Biochemist: The starting design is an 87-residue minibinder: MAEEEVEVPSEEAVKRLVAEVPGAEYRIVKSGGFYIFQFEYPSPRPGLPPLPRYQPFASPDEEEFEELLERFVDGFLENEDELIELR

Its target is a DUF3244 domain-containing protein from Flavobacteriaceae: MKNVFRLLSFILLIGISFNVKAADLAVKVKEKTILIELRNPVEGATLSLLDEQGKMLFRDGLIAKNAYTKALDLSDAPQGTYYLQFENEYHIHTKVIKKDEAGIHVEDKSSAITFKPSFRINNKQVLLSLTNPTEGAAKVKVYNSLGELIATAEGKGIVVTKTIDFKNVPVGEYTIEISTKENNFLKIINLG

Predicted structure:
């Protein structure tokens, strides 16, 4: 019976005062403006708009609340592809937006969820965990503070874990890079 | 932050995972329109404290979440954690 009480205690702060349904992230187009609606955004999440070269055009830090709405006016934006990203601690949800001669279009089938790696540090060991749904190669690279590559590793499959032992290297700053076909993640680690 | 603990049909698969990994615990919650898997397991090194909970995946779609959950269980149980010693 203790497991039942533990489950109930995890729910106790939730006031179910509204109906939460599947499309909590909604993007609609009105003329040259995109309208963005997020229901129940988590604290610390961000909303960003990038062009196809990865240049950040807009960024907004979200505050925990029942709903968030934003209108982005793309009247002066060049034709091309844009990436609307909702990012929190755990993942990046990307929607693709195209502006062409016919107007602005949301590419529903181009939507993607990218899971972010987890880094857990204990006694100069870093445990890296990545959920990798494409199951393709994930390359791990470690750089020292001079930008020199000091280690490489590779994983594949839906779960990739690596333990990196910094016991025998100088104290200082290190960068861990994780690359898949789809994504590139960087984590700066300070030891010492 | 309003997290609601929920049950999904594929939860039985993850109960198998925690039965095979001593000290592992999990929660499945719904927050911000996402089904979220929260997972916690002891440090792979003896005598060290448990690692913090992490959230290996989430999905706004229940069917996709259940598929990810089953795949995660199989992948985690088959996964070999590689130790990389720097020099």
């Amino acid at each position: 019976m203790k497991n039942v009480f533990r489950l109930l205690s995890f729910i106790l702060l939730i006031g179910i005062s509204f109906n939460v349904k599947a499309a909590d992230l909604a993007v609609k187009v009105k003329e040259k403006t995109i309208l963005i609606e997020l229901r129940n955004p988590v604290e610390g999440a961000t909303l960003s708009l990038l062009d196809e070269q990865g240049k950040m055009l807009f960024r907004d830090g979200l505050i925990a609340k029942n709903a968030y709405t934003k209108a982005l006016d793309l009247s002066d934006a060049p034709q091309g592809t844009y990436y609307l990203q909702f990012e929190n601690e755990y993942h990046i949800h990307t929607k693709v937006i195209k502006k062409d001669e016919a107007g602005i279009h949301v590419e529903d089938k181009s939507s993607a969820i990218t899971f972010k790696p987890s880094f857990r540090i204990n006694n100069k060991q870093v445990l890296l965990s990545l959920t990798n749904p494409t199951e393709g190669a994930a390359k791990v690279k470690v750089y020292n503070s001079l930008g020199e590559l000091i280690a490489t590793a590779e994983g594949k499959g839906i779960v990739v874990t690596k333990t990196i032992d910094f016991k025998n290297v100088p104290v200082g700053e290190y960068t861990i890079e994780i690359s898949t076909k789809e994504n590139n993640f960087l984590k700066i680690i300070n030891l010492g | 932050m309003a997290e609601e603990e929920v049950e999904v049909p594929s939860e039985e698969a993850v109960k198998r995972l925690v039965a095979e990994v001593p000290g592992a615990e999990y929660r499945i919650v719904k927050s911000g329109g996402f089904y979220i898997f929260q997972f916690e397991y002891p440090s792979p090194r003896p005598g060290l404290p448990p690692l913090p909970r992490y959230q290996p995946f989430a999905s706004p779609d229940e069917e996709e979440f259940e598929e990810l959950l089953e795949r995660f269980v199989d992948g985690f149980l088959e996964n070999e954690d590689e130790l990389i010693e720097l020099r």

How does the binder sit?

Structural biologist: All structures and outcomes here are computed, not measured. The binder's Glu82, Ile84 and Leu86 pair backbones with target Thr163 and Asp165, as neighbouring strands do in a sheet. Binder Tyr54 lies against target Ser118, Arg120 and Ser129, and binder Phe57 against target Phe115 and Thr131.

Biochemist: Taking that as the parent sequence, would A2W/E5I/G32Q hurt its grip?

Structural biologist: No, predicted binding holds steady, and the parent stays. Binder Gln32 reaches target Val42, which glycine does not, but loop positions 2 and 5 make no lasting contact before or after.

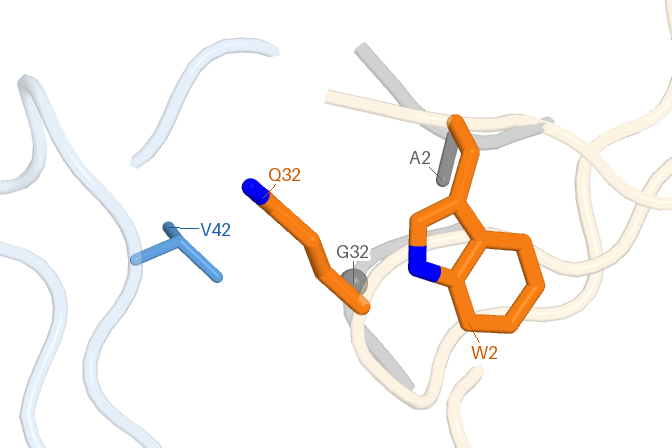
G32Q and A2W with target Val42; old side chains are gray, new ones orange and target residues blue. The close-ups each come from a single predicted structure, whose polar contacts are dashed; the text counts only contacts that most of the models share.

Biochemist: What consequence does E3V/G75M/E85N have?

Structural biologist: Predicted binding becomes far weaker, with no reliable pose. Binder Gly75 grazes target Ile158 and Val159, so methionine may not fit. Removing the binder's negative charge near target Asp165 does not save this candidate.

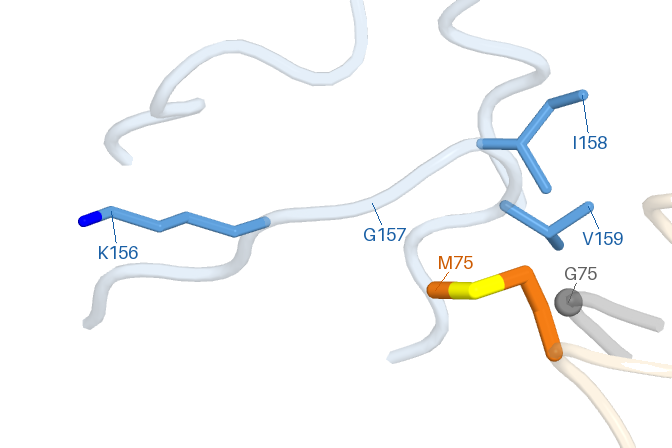
G75M with target Ile158 and Val159.

Biochemist: True or false: with P56V/F57D/E80W, the binder no longer binds as well as the parent sequence.

Structural biologist: True, it is predicted to bind far less well, and its placement is uncertain. Aspartate puts a charge where the binder's ring meets target Phe115, which may be costly, though the other substitutions could contribute.

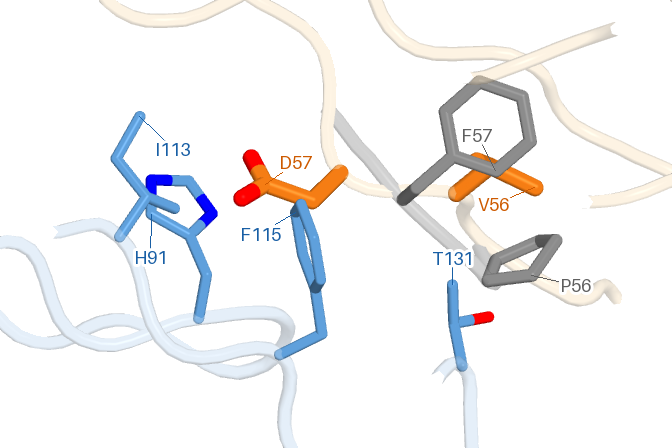
F57D and P56V with target Ile113, Phe115 and Thr131.

Biochemist: If E5L/K30L/R71F were made, would binding suffer?

Structural biologist: Yes, severely in the prediction, which finds no convincing pose. Binder Arg71 forms a salt bridge with target Glu135 and a hydrogen bond to the backbone of target Pro133. Phenylalanine can supply neither, one plausible cause.

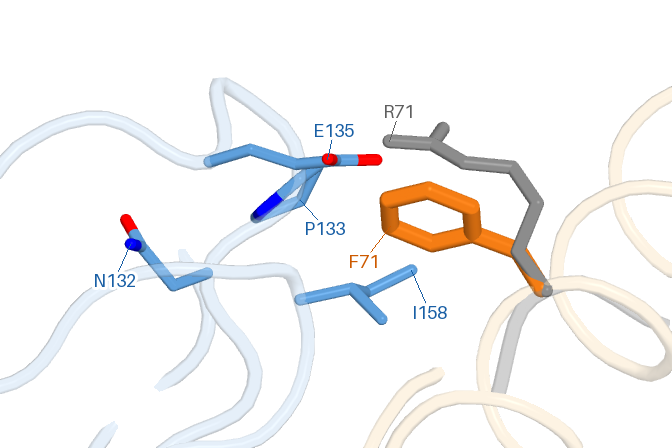
R71F with target Pro133, Glu135 and Ile158.

Biochemist: Would Y54L hurt the binder's grip?

Structural biologist: Yes, it greatly weakens predicted binding and leaves the pose unresolved. In this parent, leucine may be a poor replacement for a broad ring lying against target Arg120 and the neighbouring serines.

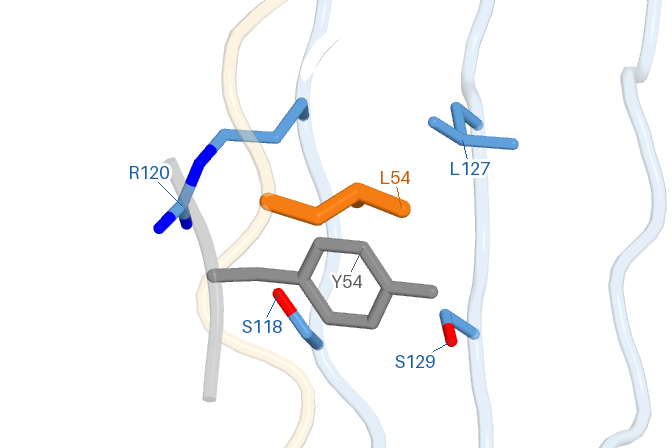
Y54L with target Ser118, Arg120 and Ser129.

Biochemist: What does E5R/D81E/L86F do to binding?

Structural biologist: It is predicted to weaken, without a dependable pose. Binder Asp81 hydrogen-bonds to target Thr161 and Thr163, while binder Leu86 nestles among target Ile150, Ile164, Phe166 and Val169. Larger side chains could upset either fit.

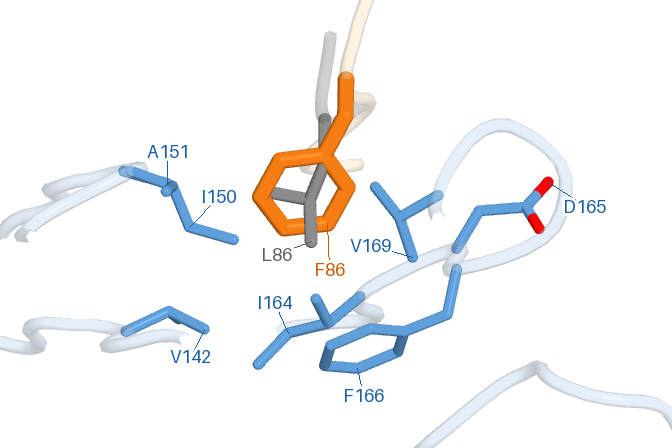
L86F with target Ile150, Ile164, Phe166 and Val169.

Biochemist: True or false: F57Y binds less well than the parent sequence.

Structural biologist: False; it is predicted to bind far better and becomes the parent. The ring leaves target Phe115 and Thr131 for Pro133. As the pose shifts, binder Phe34 trades target His91 for Ser111, Ala112 and Ile113, so the gain may reflect repositioning more than any bond from the new hydroxyl.

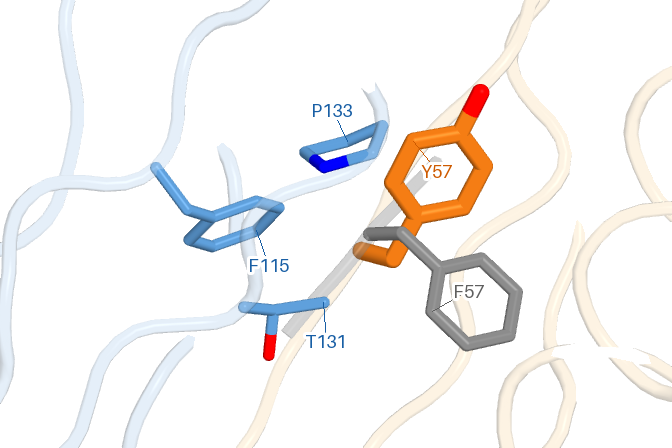
F57Y with target Phe115, Thr131 and Pro133.

Biochemist: If R71A were made, would binding suffer?

Structural biologist: Yes, modelled binding falls sharply, and no trustworthy pose emerges. Alanine cannot keep the salt bridge to target Glu135, and this isolated substitution suggests that the charge pair matters.

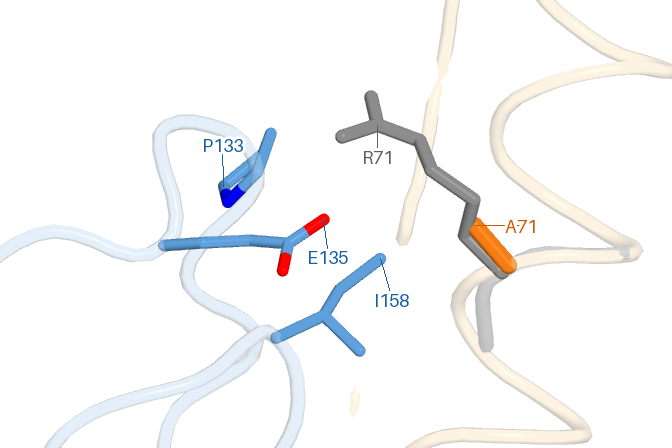
R71A with target Pro133, Glu135 and Ile158.

Biochemist: Would F34H/Q38Y/Y57F hurt the grip?

Structural biologist: No, predicted binding improves, and this candidate becomes the parent. Binder His34 keeps the packing against target Ser111 through Ile113, and its polar ring adds a hydrogen bond to the Ser111 backbone. Binder Tyr38 meets target Phe115, whereas glutamine touches target Phe18, and the binder's restored Phe57 rests on target Thr131. No one substitution can claim the credit.

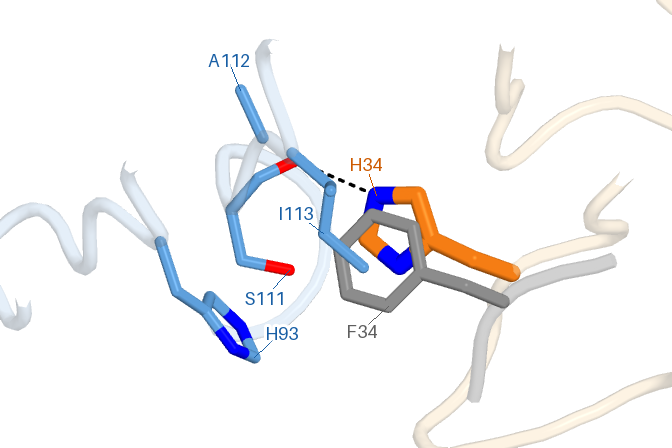
F34H with target Ser111, Ala112 and Ile113.

Biochemist: What consequence does Y54L have in this parent sequence?

Structural biologist: Essentially none in the prediction, so tyrosine stays. Binder Tyr54 now touches target Val20 and Ser118; leucine contacts target Phe18 and Val20 and bonds through its backbone to Ser118. The ring seems dispensable once it no longer lies against target Arg120 and Ser129.

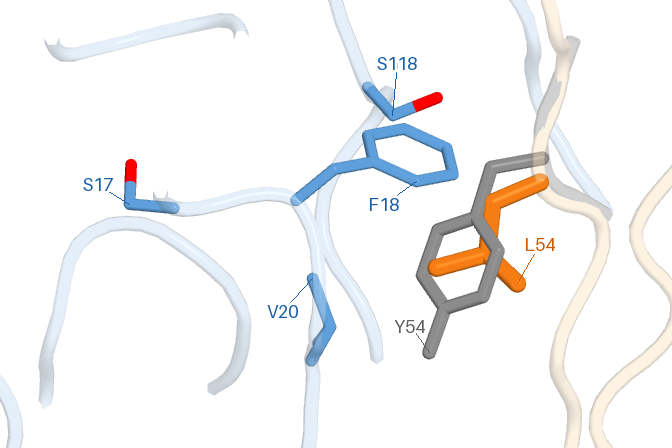
Y54L with target Phe18, Val20 and Ser118.

Biochemist: True or false: P52Q/R53Y/I84V binds less well than the parent.

Structural biologist: True, far less well by prediction, and the pose shifts. Tyrosine retains much of binder Arg53's packing but loses its hydrogen bonds to target Ser129 and the Leu128 and Lys162 backbones. Binder Gln52 only brushes target Arg120, and the smaller Val84 gives up target Ala153 and Lys162.

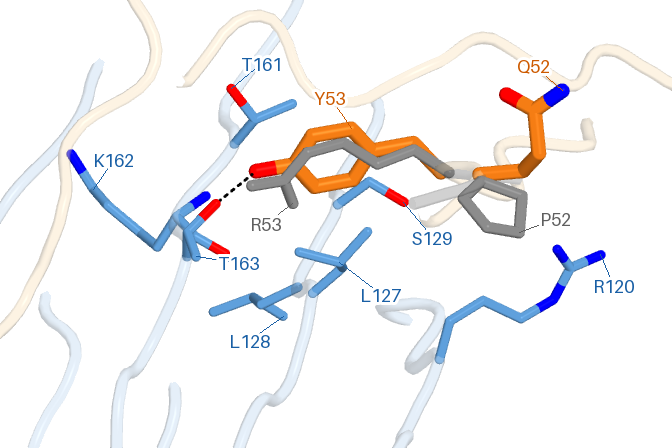
R53Y and P52Q with target Arg120, Leu127, Ser129 and Thr163.

Biochemist: If R45N/P52L/R53I were made, would binding suffer?

Structural biologist: Yes, it is expected to. Binder Asn45 loses arginine's hydrogen bonds to target Asn122 and Gln125, and binder Ile53 keeps only target Leu127. New contacts from binder Leu52 to target Ile16 and, through its backbone, Arg120 apparently cannot compensate.

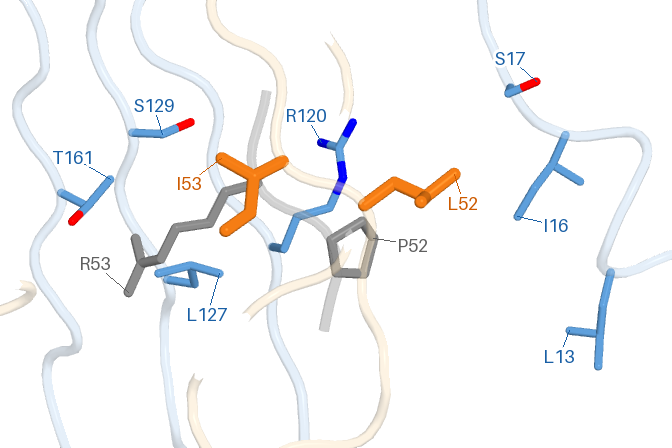
R53I and P52L with target Ile16, Arg120 and Leu127.

Biochemist: Would P52L alone hurt the grip?

Structural biologist: No, computed binding holds steady, and the parent stays. Leucine hardly reaches target Arg120, and binder Glu40 loses its salt bridge to that residue. Such tolerance points toward the arginine substitutions as the previous candidate's problem.

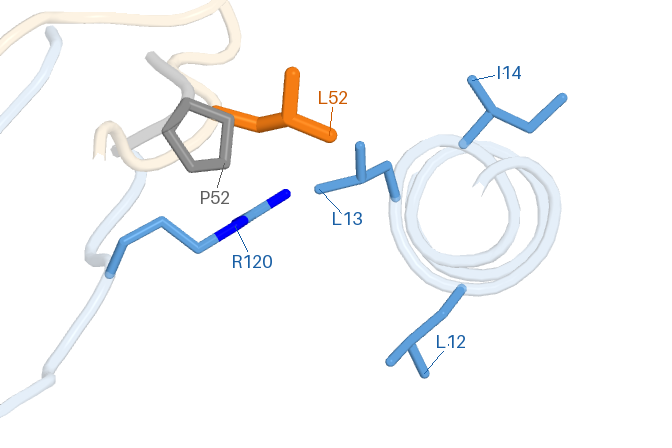
P52L with target Leu13, Ile14 and Arg120.

Biochemist: What does L48F do to binding?

Structural biologist: Predicted binding becomes far weaker. Leucine touches target Asn123 and Gln125, while phenylalanine spreads across target Arg120, Asn122, Gln125 and Leu127. However, binder His34 and Arg45 lose hydrogen bonds to the target backbone, and binder Glu40 its salt bridge. The extra bulk may disturb that polar fit.

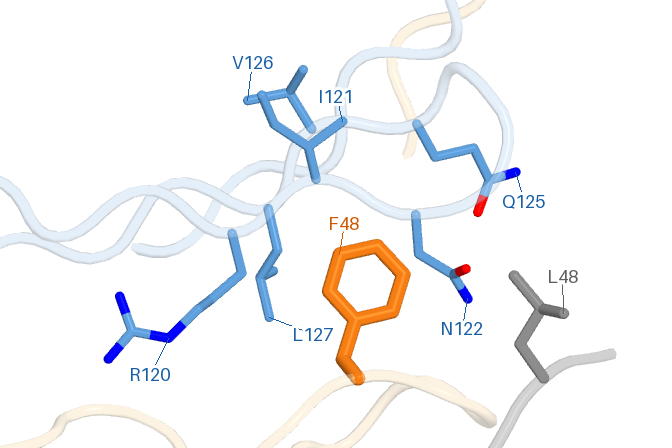
L48F with target Arg120, Asn122, Gln125 and Leu127.

Biochemist: True or false: M1W/Q55T/P56T binds less well than the parent sequence.

Structural biologist: True, the predicted loss is large, with no settled pose. Binder Gln55 hydrogen-bonds to target Leu130 and Thr131, which the shorter threonine may not reach. Replacing the binder's rigid Pro56 beside target Phe115, or enlarging its Met1 beside target Asp24, could also hurt.

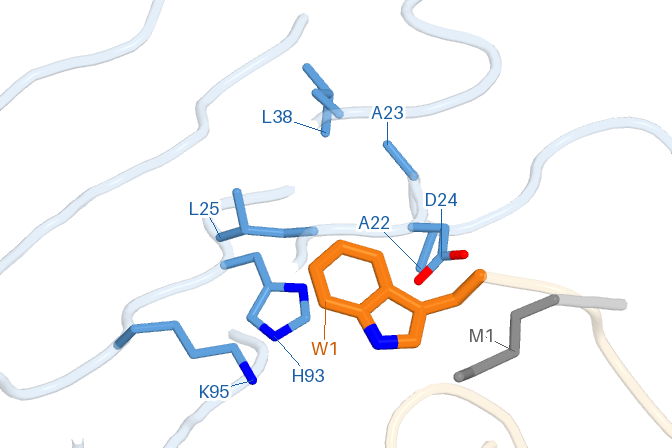
M1W with target Ala23, Asp24 and Leu25.

Biochemist: If G32N were made, would binding suffer?

Structural biologist: No, it is predicted to hold steady, and glycine stays. Asparagine adds a hydrogen bond to the backbone of target Ala23 and touches target His93, yet these contacts bring no evident benefit.

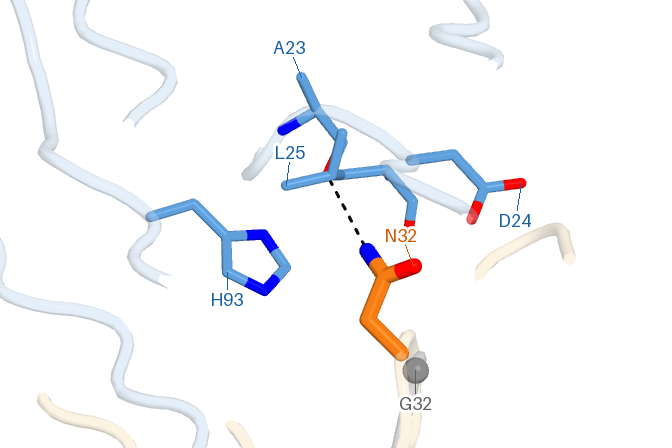
G32N with target Ala23 and His93.

Biochemist: Would R53K/R71L/R87E hurt the grip?

Structural biologist: Yes, modelled binding weakens greatly and the pose moves. Binder Lys53 keeps the charge but no stable contact, suggesting a need for arginine's branched hydrogen-bonding group. Binder Leu71 also trades the salt bridge for packing against target Phe18 and Ile158, so the blame cannot be separated. Binder position 87 remains peripheral.

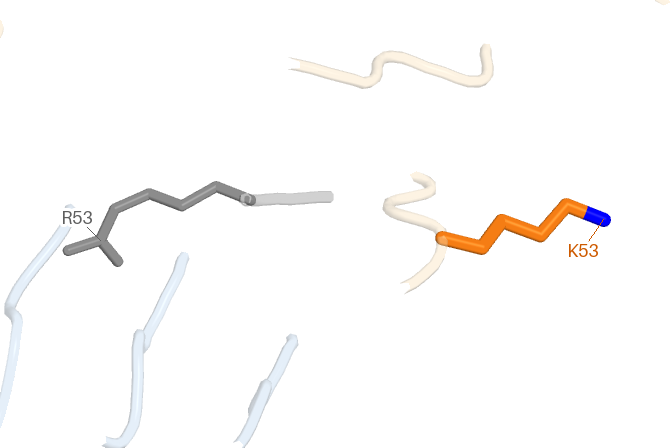
R53K, with no target residue close enough to be drawn.

Biochemist: What consequence does E40T/Y41L/N79L have?

Structural biologist: Predicted binding becomes far weaker, with no credible pose. Leucine cannot reproduce binder Asn79's hydrogen bond to target Thr161, nor threonine binder Glu40's salt bridge, although P52L loses that bridge harmlessly. Binder Tyr41 scarcely meets the target, so the cause remains uncertain.

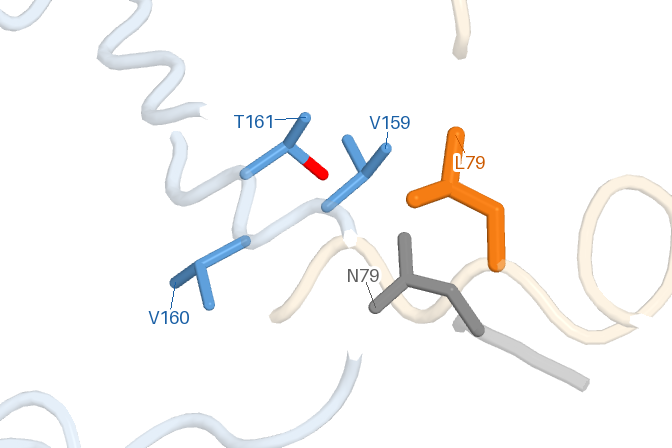
N79L with target Val159, Val160 and Thr161.

Biochemist: Which design comes out best overall?

Structural biologist: The one carrying F34H/Q38Y relative to the start, with position 57 back at phenylalanine. It is predicted to bind far better than the starting design, with a confidently modelled interface: MAEEEVEVPSEEAVKRLVAEVPGAEYRIVKSGGHYIFYFEYPSPRPGLPPLPRYQPFASPDEEEFEELLERFVDGFLENEDELIELR

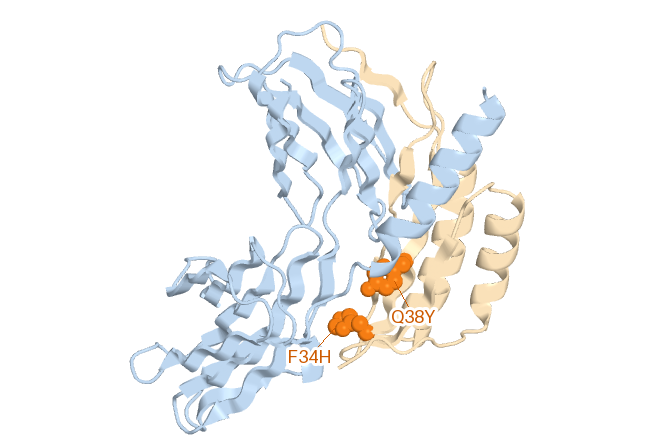
The final complex, with the target pale blue, the binder pale orange and the F34H/Q38Y side chains as orange spheres.

Biochemist: So what does this target want from a binder?

Structural biologist: The predictions favor a strand paired with target Thr163 and Asp165, flanked by the binder's short, polar Asp81 and aliphatic Ile84 and Leu86. They favor binder His34 against target Ser111 through Ile113, together with binder Tyr38 against target Phe115, and an aromatic ring at binder position 57.

They also favor binder arginines: at 71 for target Glu135, at 53 for the polar groups around target Ser129 and Thr163, and probably at 45 for target Asn122 and Gln125. Of these, only Arg71 is tested alone. Binder positions 32 and 52 tolerate some change, as does 54 in the final setting. The things to avoid are extra bulk at binder position 48, possibly also at 75, and trading the arginines' polar contacts for hydrophobic packing.